Mutations in a nanobody against an Acidobacteriota sulfur carrier subunit

The target is the molybdopterin synthase sulfur carrier subunit of an Acidobacteriota bacterium.

Target sequence: MATDIVVEIVLFARIREVCDHKGHISVQVTDGARPVECFEVLCERFPGVRQFRSTLAVAVNEEYSDWEHVLCAGDVLSFIPPVSGG

Starting nanobody, numbered sequentially along the chain: EVQLLESGGGLVQPGGSLRLSCAASGRIGSNWIMGWFRQAPGKGREFVATITWSEGSTYYGDSVKGRFTISRDNSKNTAYLQMNSLRAEDTAVYYCAAFADELTDSGQYRPRNYWGQGTQVTVSS

Predicted structure:
């Protein structure tokens, strides 16, 4: 019953440049996954994203969070670079 | 705050077409993303299509690619979903969404996620 969930990843600023200019990606991850697992899936598809790992902030459903937050189906996960330009 | 209002849903026969509209009641920033998601009875919310507001770059779910087209009209603060060749499987409540990175008074950006209340699309003979 509880197998995979879908998480919506929103990409801002320079991250889009390494993700084919996409602003959003849906990922399927195991129930109980955390932002770190979603980031690994994103890196498999867009290896250039890995360079941001140490500087990104994580937000879940509009609230800043951390890499260990347990995600739920339909959560909106944002990776926010520091001081993003307009 | 931005509010999203969907319209254009209804009952249509298989093979038919509908055009959904999503009007935003506030300013939409250049780096925002707008899109459509849907939820059928007993299923989780499914990604349908997104468009980057400024660039117009589109992305589609596999189940709708080739049949649905997302677009936007910046002057009307409105996103559109043209749905062609509709099938029974497309029956769902369709939600408009906007994803934003908004500048706060402190000069820091924060994420904001806006959702409409949904519009019903029913494909039935």
């Amino acid at each position: 019953m509880a197998t995979d969930i879908v998480v919506e990843i929103v990409l801002f600023a320079r991250i889009r440049e390494v993700c084919d200019h996409k602003g959003h990606i849906s990922v399927q991850v195991t129930d109980g996954a955390r932002p770190v697992e979603c980031f690994e899936v994103l890196c498999e598809r867009f290896p250039g994203v890995r360079q941001f790992r140490s500087t990104l902030a994580v937000a879940v459903n509009e609230e800043y969070s951390d890499w260990e937050h347990v995600l739920c189906a339909g959560d909106v996960l944002s990776f926010i670079p520091p001081v993003s330009g307009g | 705050e931005v509010q999203l209002l969907e319209s254009g849903g209804g009952l249509v026969q298989p093979g038919g077409s509908l055009r959904l509209s999503c009007a935003a009641s506030g300013r939409i920033g250049s780096n925002w993303i707008m899109g459509w998601f849907r939820q059928a009875p007993g299923k989780g919310r499914e990604f349908v299509a997104t468009i980057t507001w400024s660039e117009g770059s589109t992305y589609y779910g596999d189940s709708v690619k080739g049949r649905f087209t997302i677009s936007r009209d910046n002057s009307k603060n409105t996103a559109y979903l043209q749905m062609n060749s509709l099938r029974a499987e497309d029956t769902a409540v369709y939600y408009c969404a906007a994803f934003a990175d908004e500048l706060t008074d402190s000069g820091q950006y924060r994420p904001r996620n806006y959702w409409g209340q949904g519009t019903q699309v029913t494909v039935s003979s």

All structures and binding changes described here are computational predictions rather than experimental observations.

Versus the running best, initially the starting design, Y109->I in CDR3 is predicted to bind better. The backbone hydrogen bond to target Y64 persists, and isoleucine adds contact with target I80 and V83, a hydrophobic patch that seems to suit an aliphatic side chain. Binder F47 also reaches target S26. The mutation is carried forward.

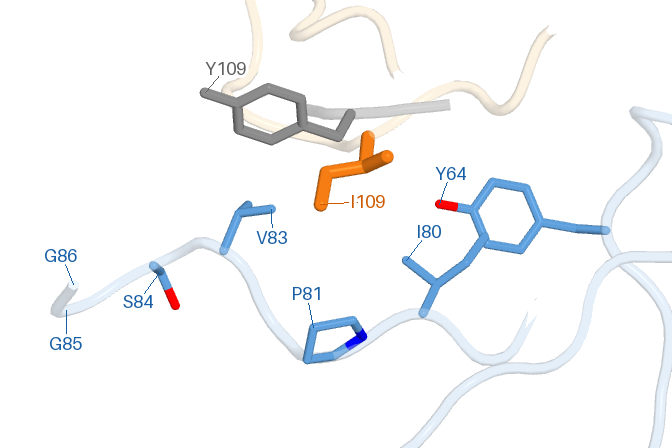
Y109->I near target Y64, I80 and V83, with the old side chain gray, the new one orange and target residues blue. In every panel, a dashed line is a polar contact in that particular model; some don't hold up in repeat predictions, and the text doesn't count them.

E55->T in CDR2 sends predicted binding sharply down against the running best. The glutamate only grazes target H21, yet the variant cannot be placed reliably on the target. So light a contact does not explain the loss. E55 stays.

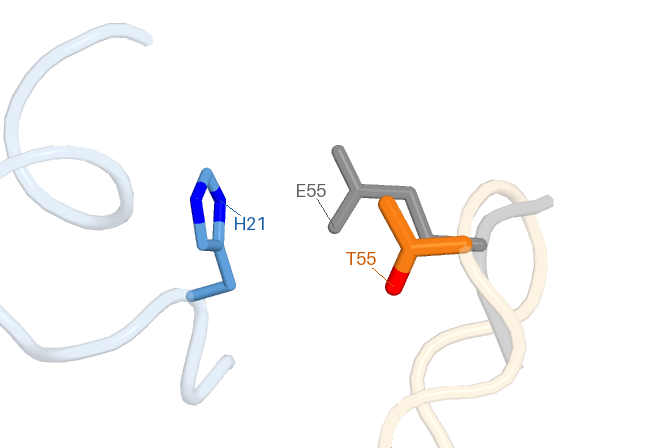
E55->T near target H21, overlaid on the earlier design's pose.

The P111->V/N113->H variant, altered in CDR3, is predicted to bind the target better. V111 keeps the proline's contact with target I80 but not with E62. H113 retains the backbone hydrogen bond to target E62 and the contacts with E62 and V76, and adds N61. The ring may cover this surface more fully, though neither mutation can be credited alone. Both are kept.

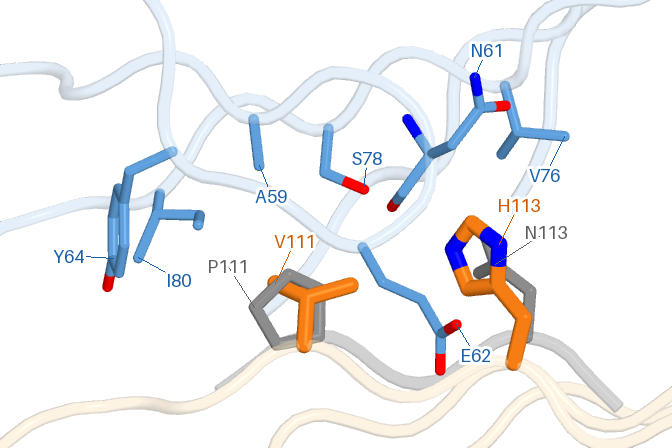
P111->V/N113->H among target N61, E62, V76 and I80.

In the N31->Y/A100->Y variant, the binder's predicted hold on the target is much weaker. In CDR1, the backbone hydrogen bond from N31 to R16 of a target helix gives way to glancing contact with F12 and R16. In CDR3, Y100 skims target F12 just as alanine does. The lost bond may contribute, and the pair is dropped.

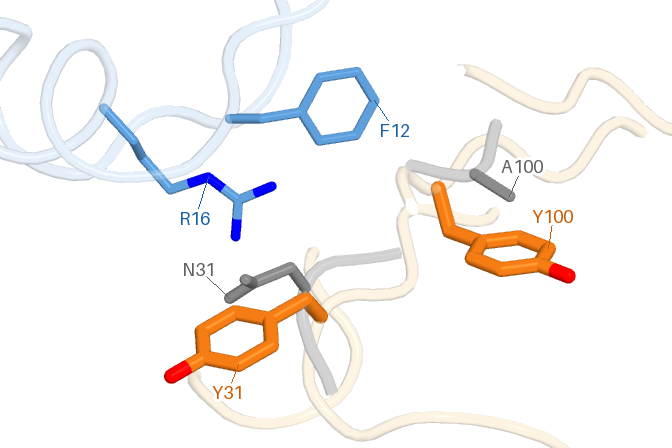
N31->Y/A100->Y beside target F12 and R16.

Binding is computed for I33->F/H113->R, which hurts it severely. No dependable complex emerges. In the running best, I33 of CDR1 lies against target F12, R16 and G23, and H113 against N61, E62 and V76. Either larger side chain could crowd its site, and neither is kept.

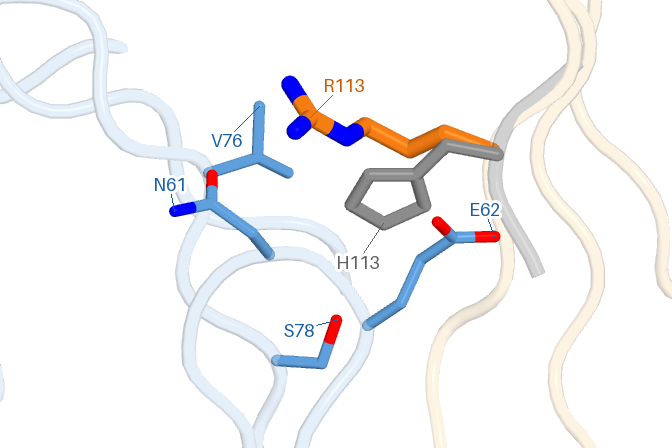
H113->R near target N61, E62 and V76, overlaid on the earlier design's pose.

Versus the running best, N31->I is predicted to bind far worse, and its position on the target is uncertain. N31 bonds to target R16 through its backbone, so a branched, nonpolar side chain may act indirectly, by disturbing CDR1. The asparagine remains.

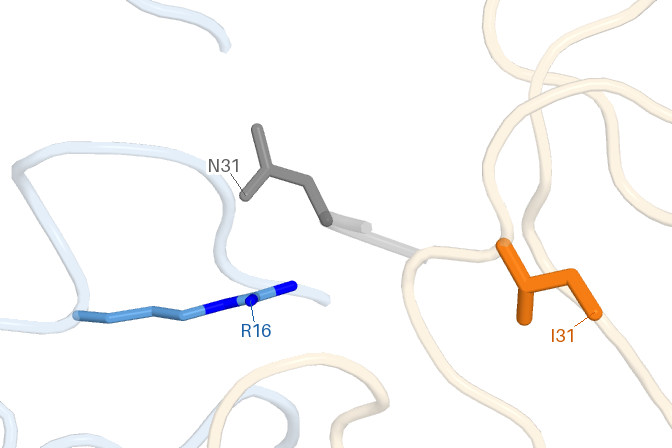
N31->I near target R16, overlaid on the earlier design's pose.

With T52->R/Y59->F in CDR2, predicted binding falls steeply and no convincing arrangement is found. T52 sits at the fringe of target R16, H21 and G23, where arginine might be repelled by R16. Y59 lies along the target's H24–S26 strand and hydrogen bonds to the S26 backbone, which phenylalanine's side chain cannot do. Either could be responsible, and both are discarded.

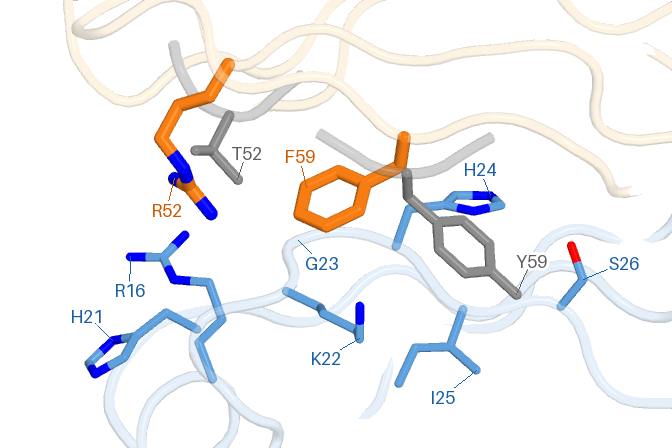
T52->R/Y59->F near target R16, H21 and H24–S26.

The S57->N/Y59->N variant, also in CDR2, is expected to bind about the same. Position 57 loses its hydrogen bond to the target H21 backbone, and binder L103 leaves target V83. N59 trades the tyrosine's strand contacts for hydrogen bonds to the backbone and side chain of target H24, which may compensate. The running best stands.

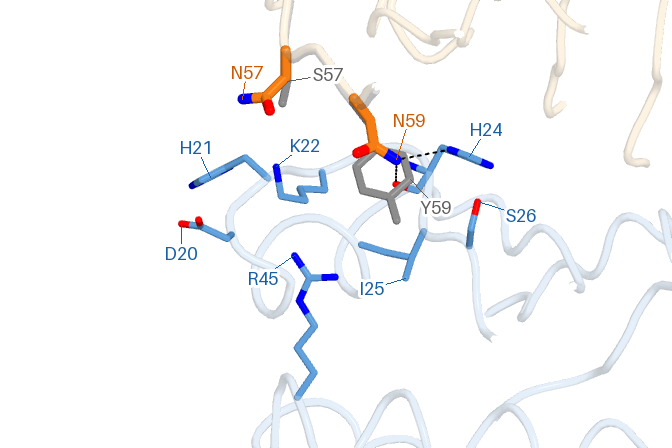
S57->N/Y59->N beside target H21 and H24–S26.

In the R112->L variant, the binder's modelled hold is essentially unchanged. This CDR3 residue gives up its salt bridge with target E62 for marginal contact, while binder R45 gains a hydrogen bond to the target G74 backbone. The salt bridge may be worth little, or its loss may be offset. R112 is retained.

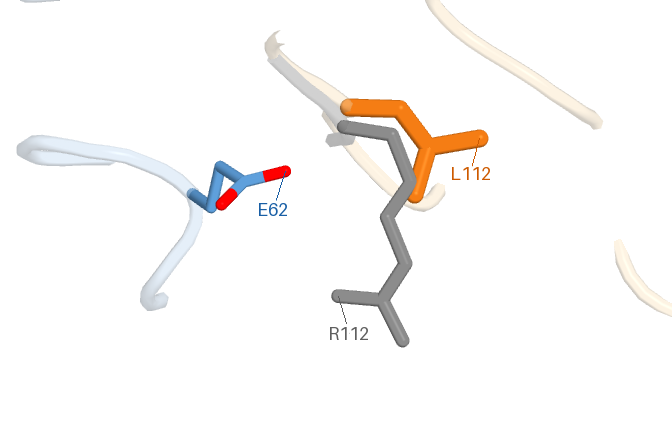
R112->L beside target E62.

Binding is computed for N31->E, which neither helps nor hurts appreciably. Glutamate preserves the backbone hydrogen bond to target R16 and adds a bond to the A13 backbone. A flexible polar residue thus seems acceptable here, but the mutation is not adopted.

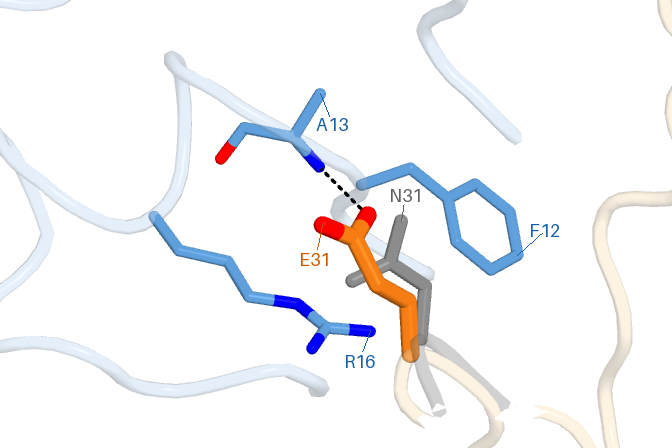
N31->E near target F12, A13 and R16.

Versus the running best, I33->T is predicted to bind better. Threonine keeps the contact with target G23, relinquishes F12 and hydrogen bonds to R16, suggesting that a small hydroxyl suits this charged neighbor. Binder R45 and Y59 gain hydrogen bonds to the target's G74 backbone and R45, respectively, while binder F99 leaves target V76. This becomes the running best.

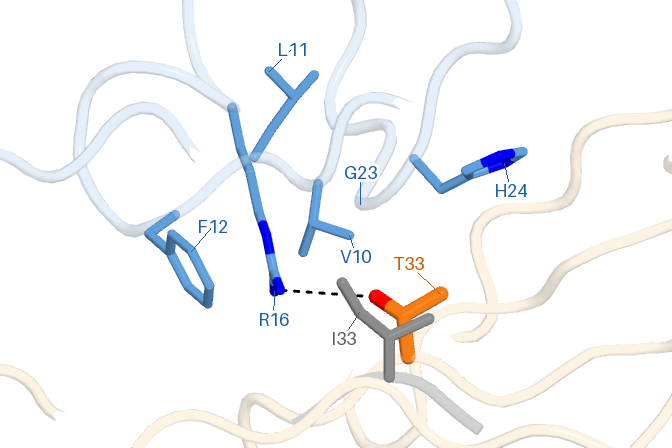
I33->T among target F12, R16 and G23.

F99->I in CDR3 brings predicted binding far below the running best, leaving no trustworthy model of the complex. F99 rests on the target strand residues V10 and H24, and isoleucine probably cannot span them as the flat ring does. The phenylalanine stays.

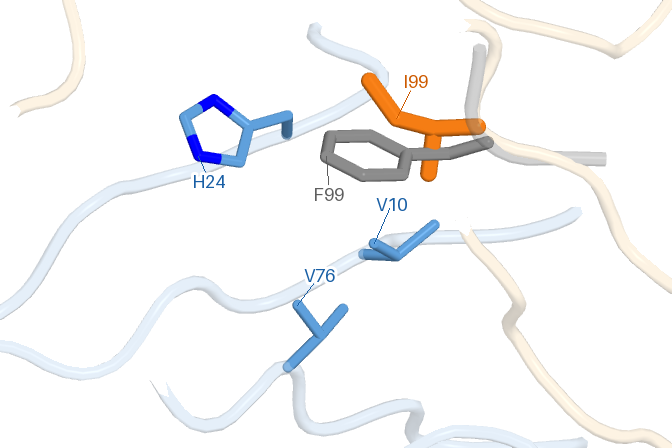
F99->I near target V10, H24 and V76, overlaid on the earlier design's pose.

The G107->L/V111->H variant is predicted to bind far worse and cannot be positioned with confidence. In CDR3, G107 only brushes target V83, whereas V111 now nestles against F12, E62 and I80. Leucine may restrict the loop, or histidine may fit that largely nonpolar site poorly. Neither is carried forward.

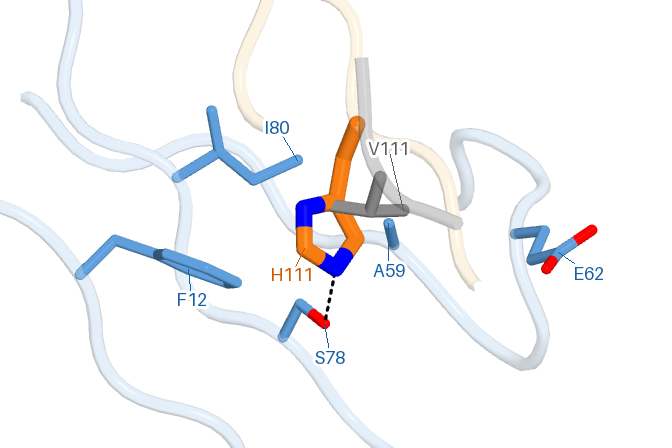
V111->H near target F12, E62 and I80.

In the D101->F variant, the binder's expected hold is much weaker. Both residues contact target F12 from CDR3, but binder T50 loses its hydrogen bond to target H24, and binder F99 and V111 lose contact with H24 and F12, respectively. The bulky ring may displace the loop, so D101 is retained.

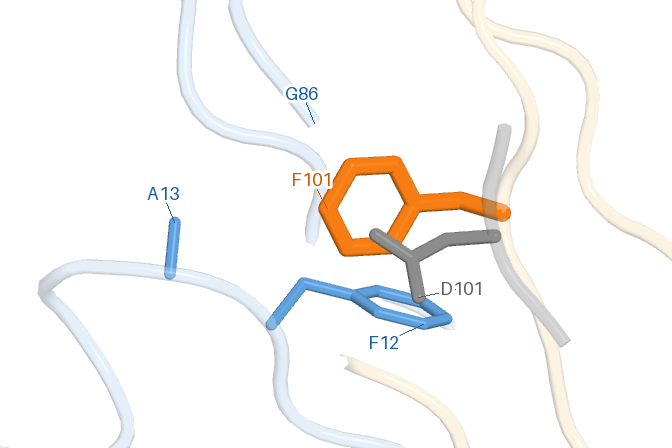
D101->F near target F12, A13 and G86.

Binding is computed for Y59->I, which hurts it. Isoleucine still touches target K22 and H24 but loses I25 and the hydrogen bonds to the target's S26 backbone and R45. Binder F47, T50 and F99 also lose interactions with this strand. Considering that the N59-containing variant held level, hydrogen bonding may matter more here than hydrophobic bulk. Y59 stays.

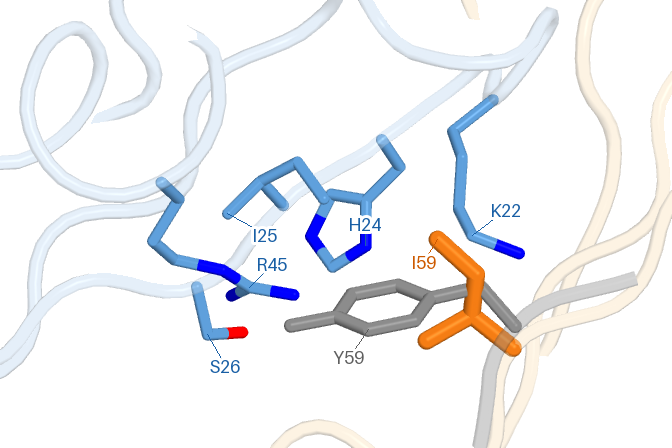
Y59->I beside target K22, H24–S26 and R45.

Versus the running best, A100->R is predicted to bind worse. Like alanine, arginine hardly reaches target F12. Binder T52 gains contact with target R16, but the T50 hydrogen bond and F99 contact with target H24 disappear, perhaps because the long side chain shifts CDR3. The mutation is set aside.

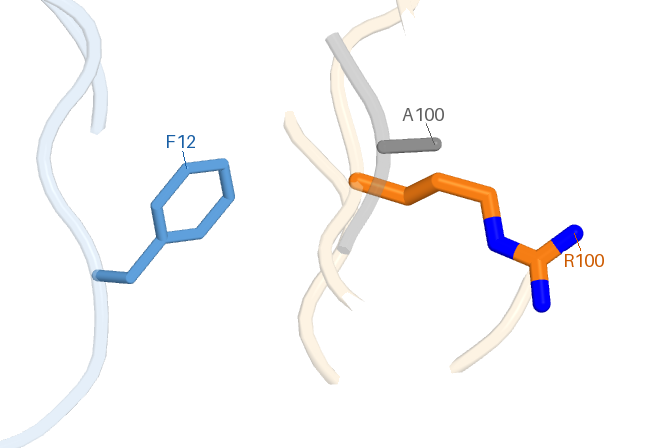
A100->R beside target F12.

With S57->T/H113->W, predicted binding drops sharply and the binder has no well-defined placement. S57 lies against target H21 and hydrogen bonds to its backbone, while H113 covers target N61, E62 and V76. Threonine's extra methyl or the much larger tryptophan could obstruct these contacts. Neither is kept.

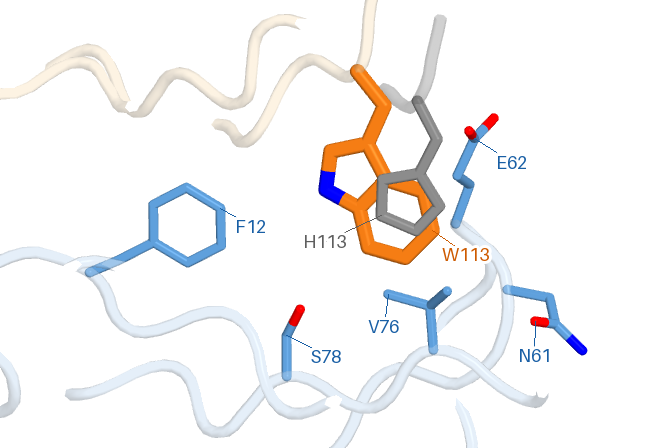
H113->W near target N61, E62 and V76.

The N31->V variant is predicted to bind the target far worse, with no credible complex in which to assess the backbone bond to target R16. As with isoleucine, a branched, nonpolar residue appears to suit this CDR1 position poorly. N31 remains.

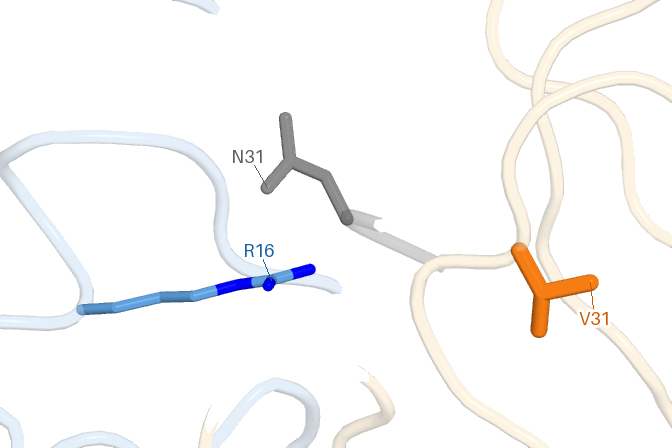
N31->V near target R16, overlaid on the earlier design's pose.

The best design overall carries I33->T/Y109->I/P111->V/N113->H. It is predicted to bind far better than the starting nanobody, with moderate confidence in the modelled interface.

Final sequence: EVQLLESGGGLVQPGGSLRLSCAASGRIGSNWTMGWFRQAPGKGREFVATITWSEGSTYYGDSVKGRFTISRDNSKNTAYLQMNSLRAEDTAVYYCAAFADELTDSGQIRVRHYWGQGTQVTVSS

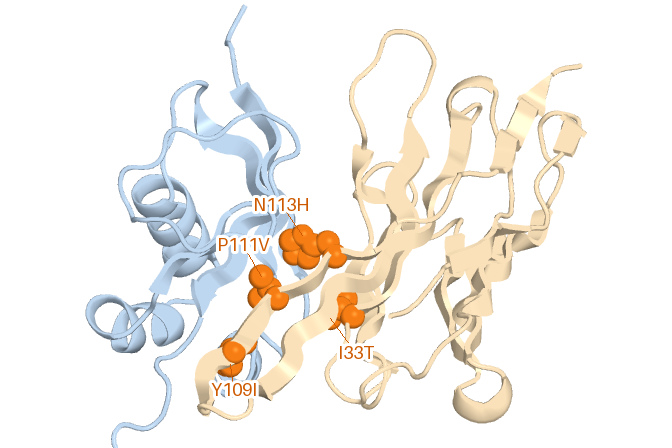
The final complex, with the target pale blue, the binder pale orange and side chains that differ from the start as orange spheres.

The predictions favor polar binder residues facing target R16: threonine at 33, and asparagine or glutamate at 31. Along the target's H21–S26 stretch, they favor keeping binder E55 and a hydrogen-bonding side chain at 59. Target H24 appears central, since several weaker variants lose its interactions with binder T50 and F99, and the latter seems to need its aromatic ring. Around target I80, the predictions favor compact aliphatic residues, I109 and V111, with H113 alongside on target N61, E62 and V76, although V111 and H113 are supported only as a pair. The salt bridge from binder R112 appears dispensable.

The predictions disfavor branched nonpolar residues at binder positions 31, 59 and 99, threonine at 55, and bulky replacements at 100 and 101. Larger residues at 33, 52, 107, 111 and 113 also warrant caution, though these fare poorly only in paired mutations.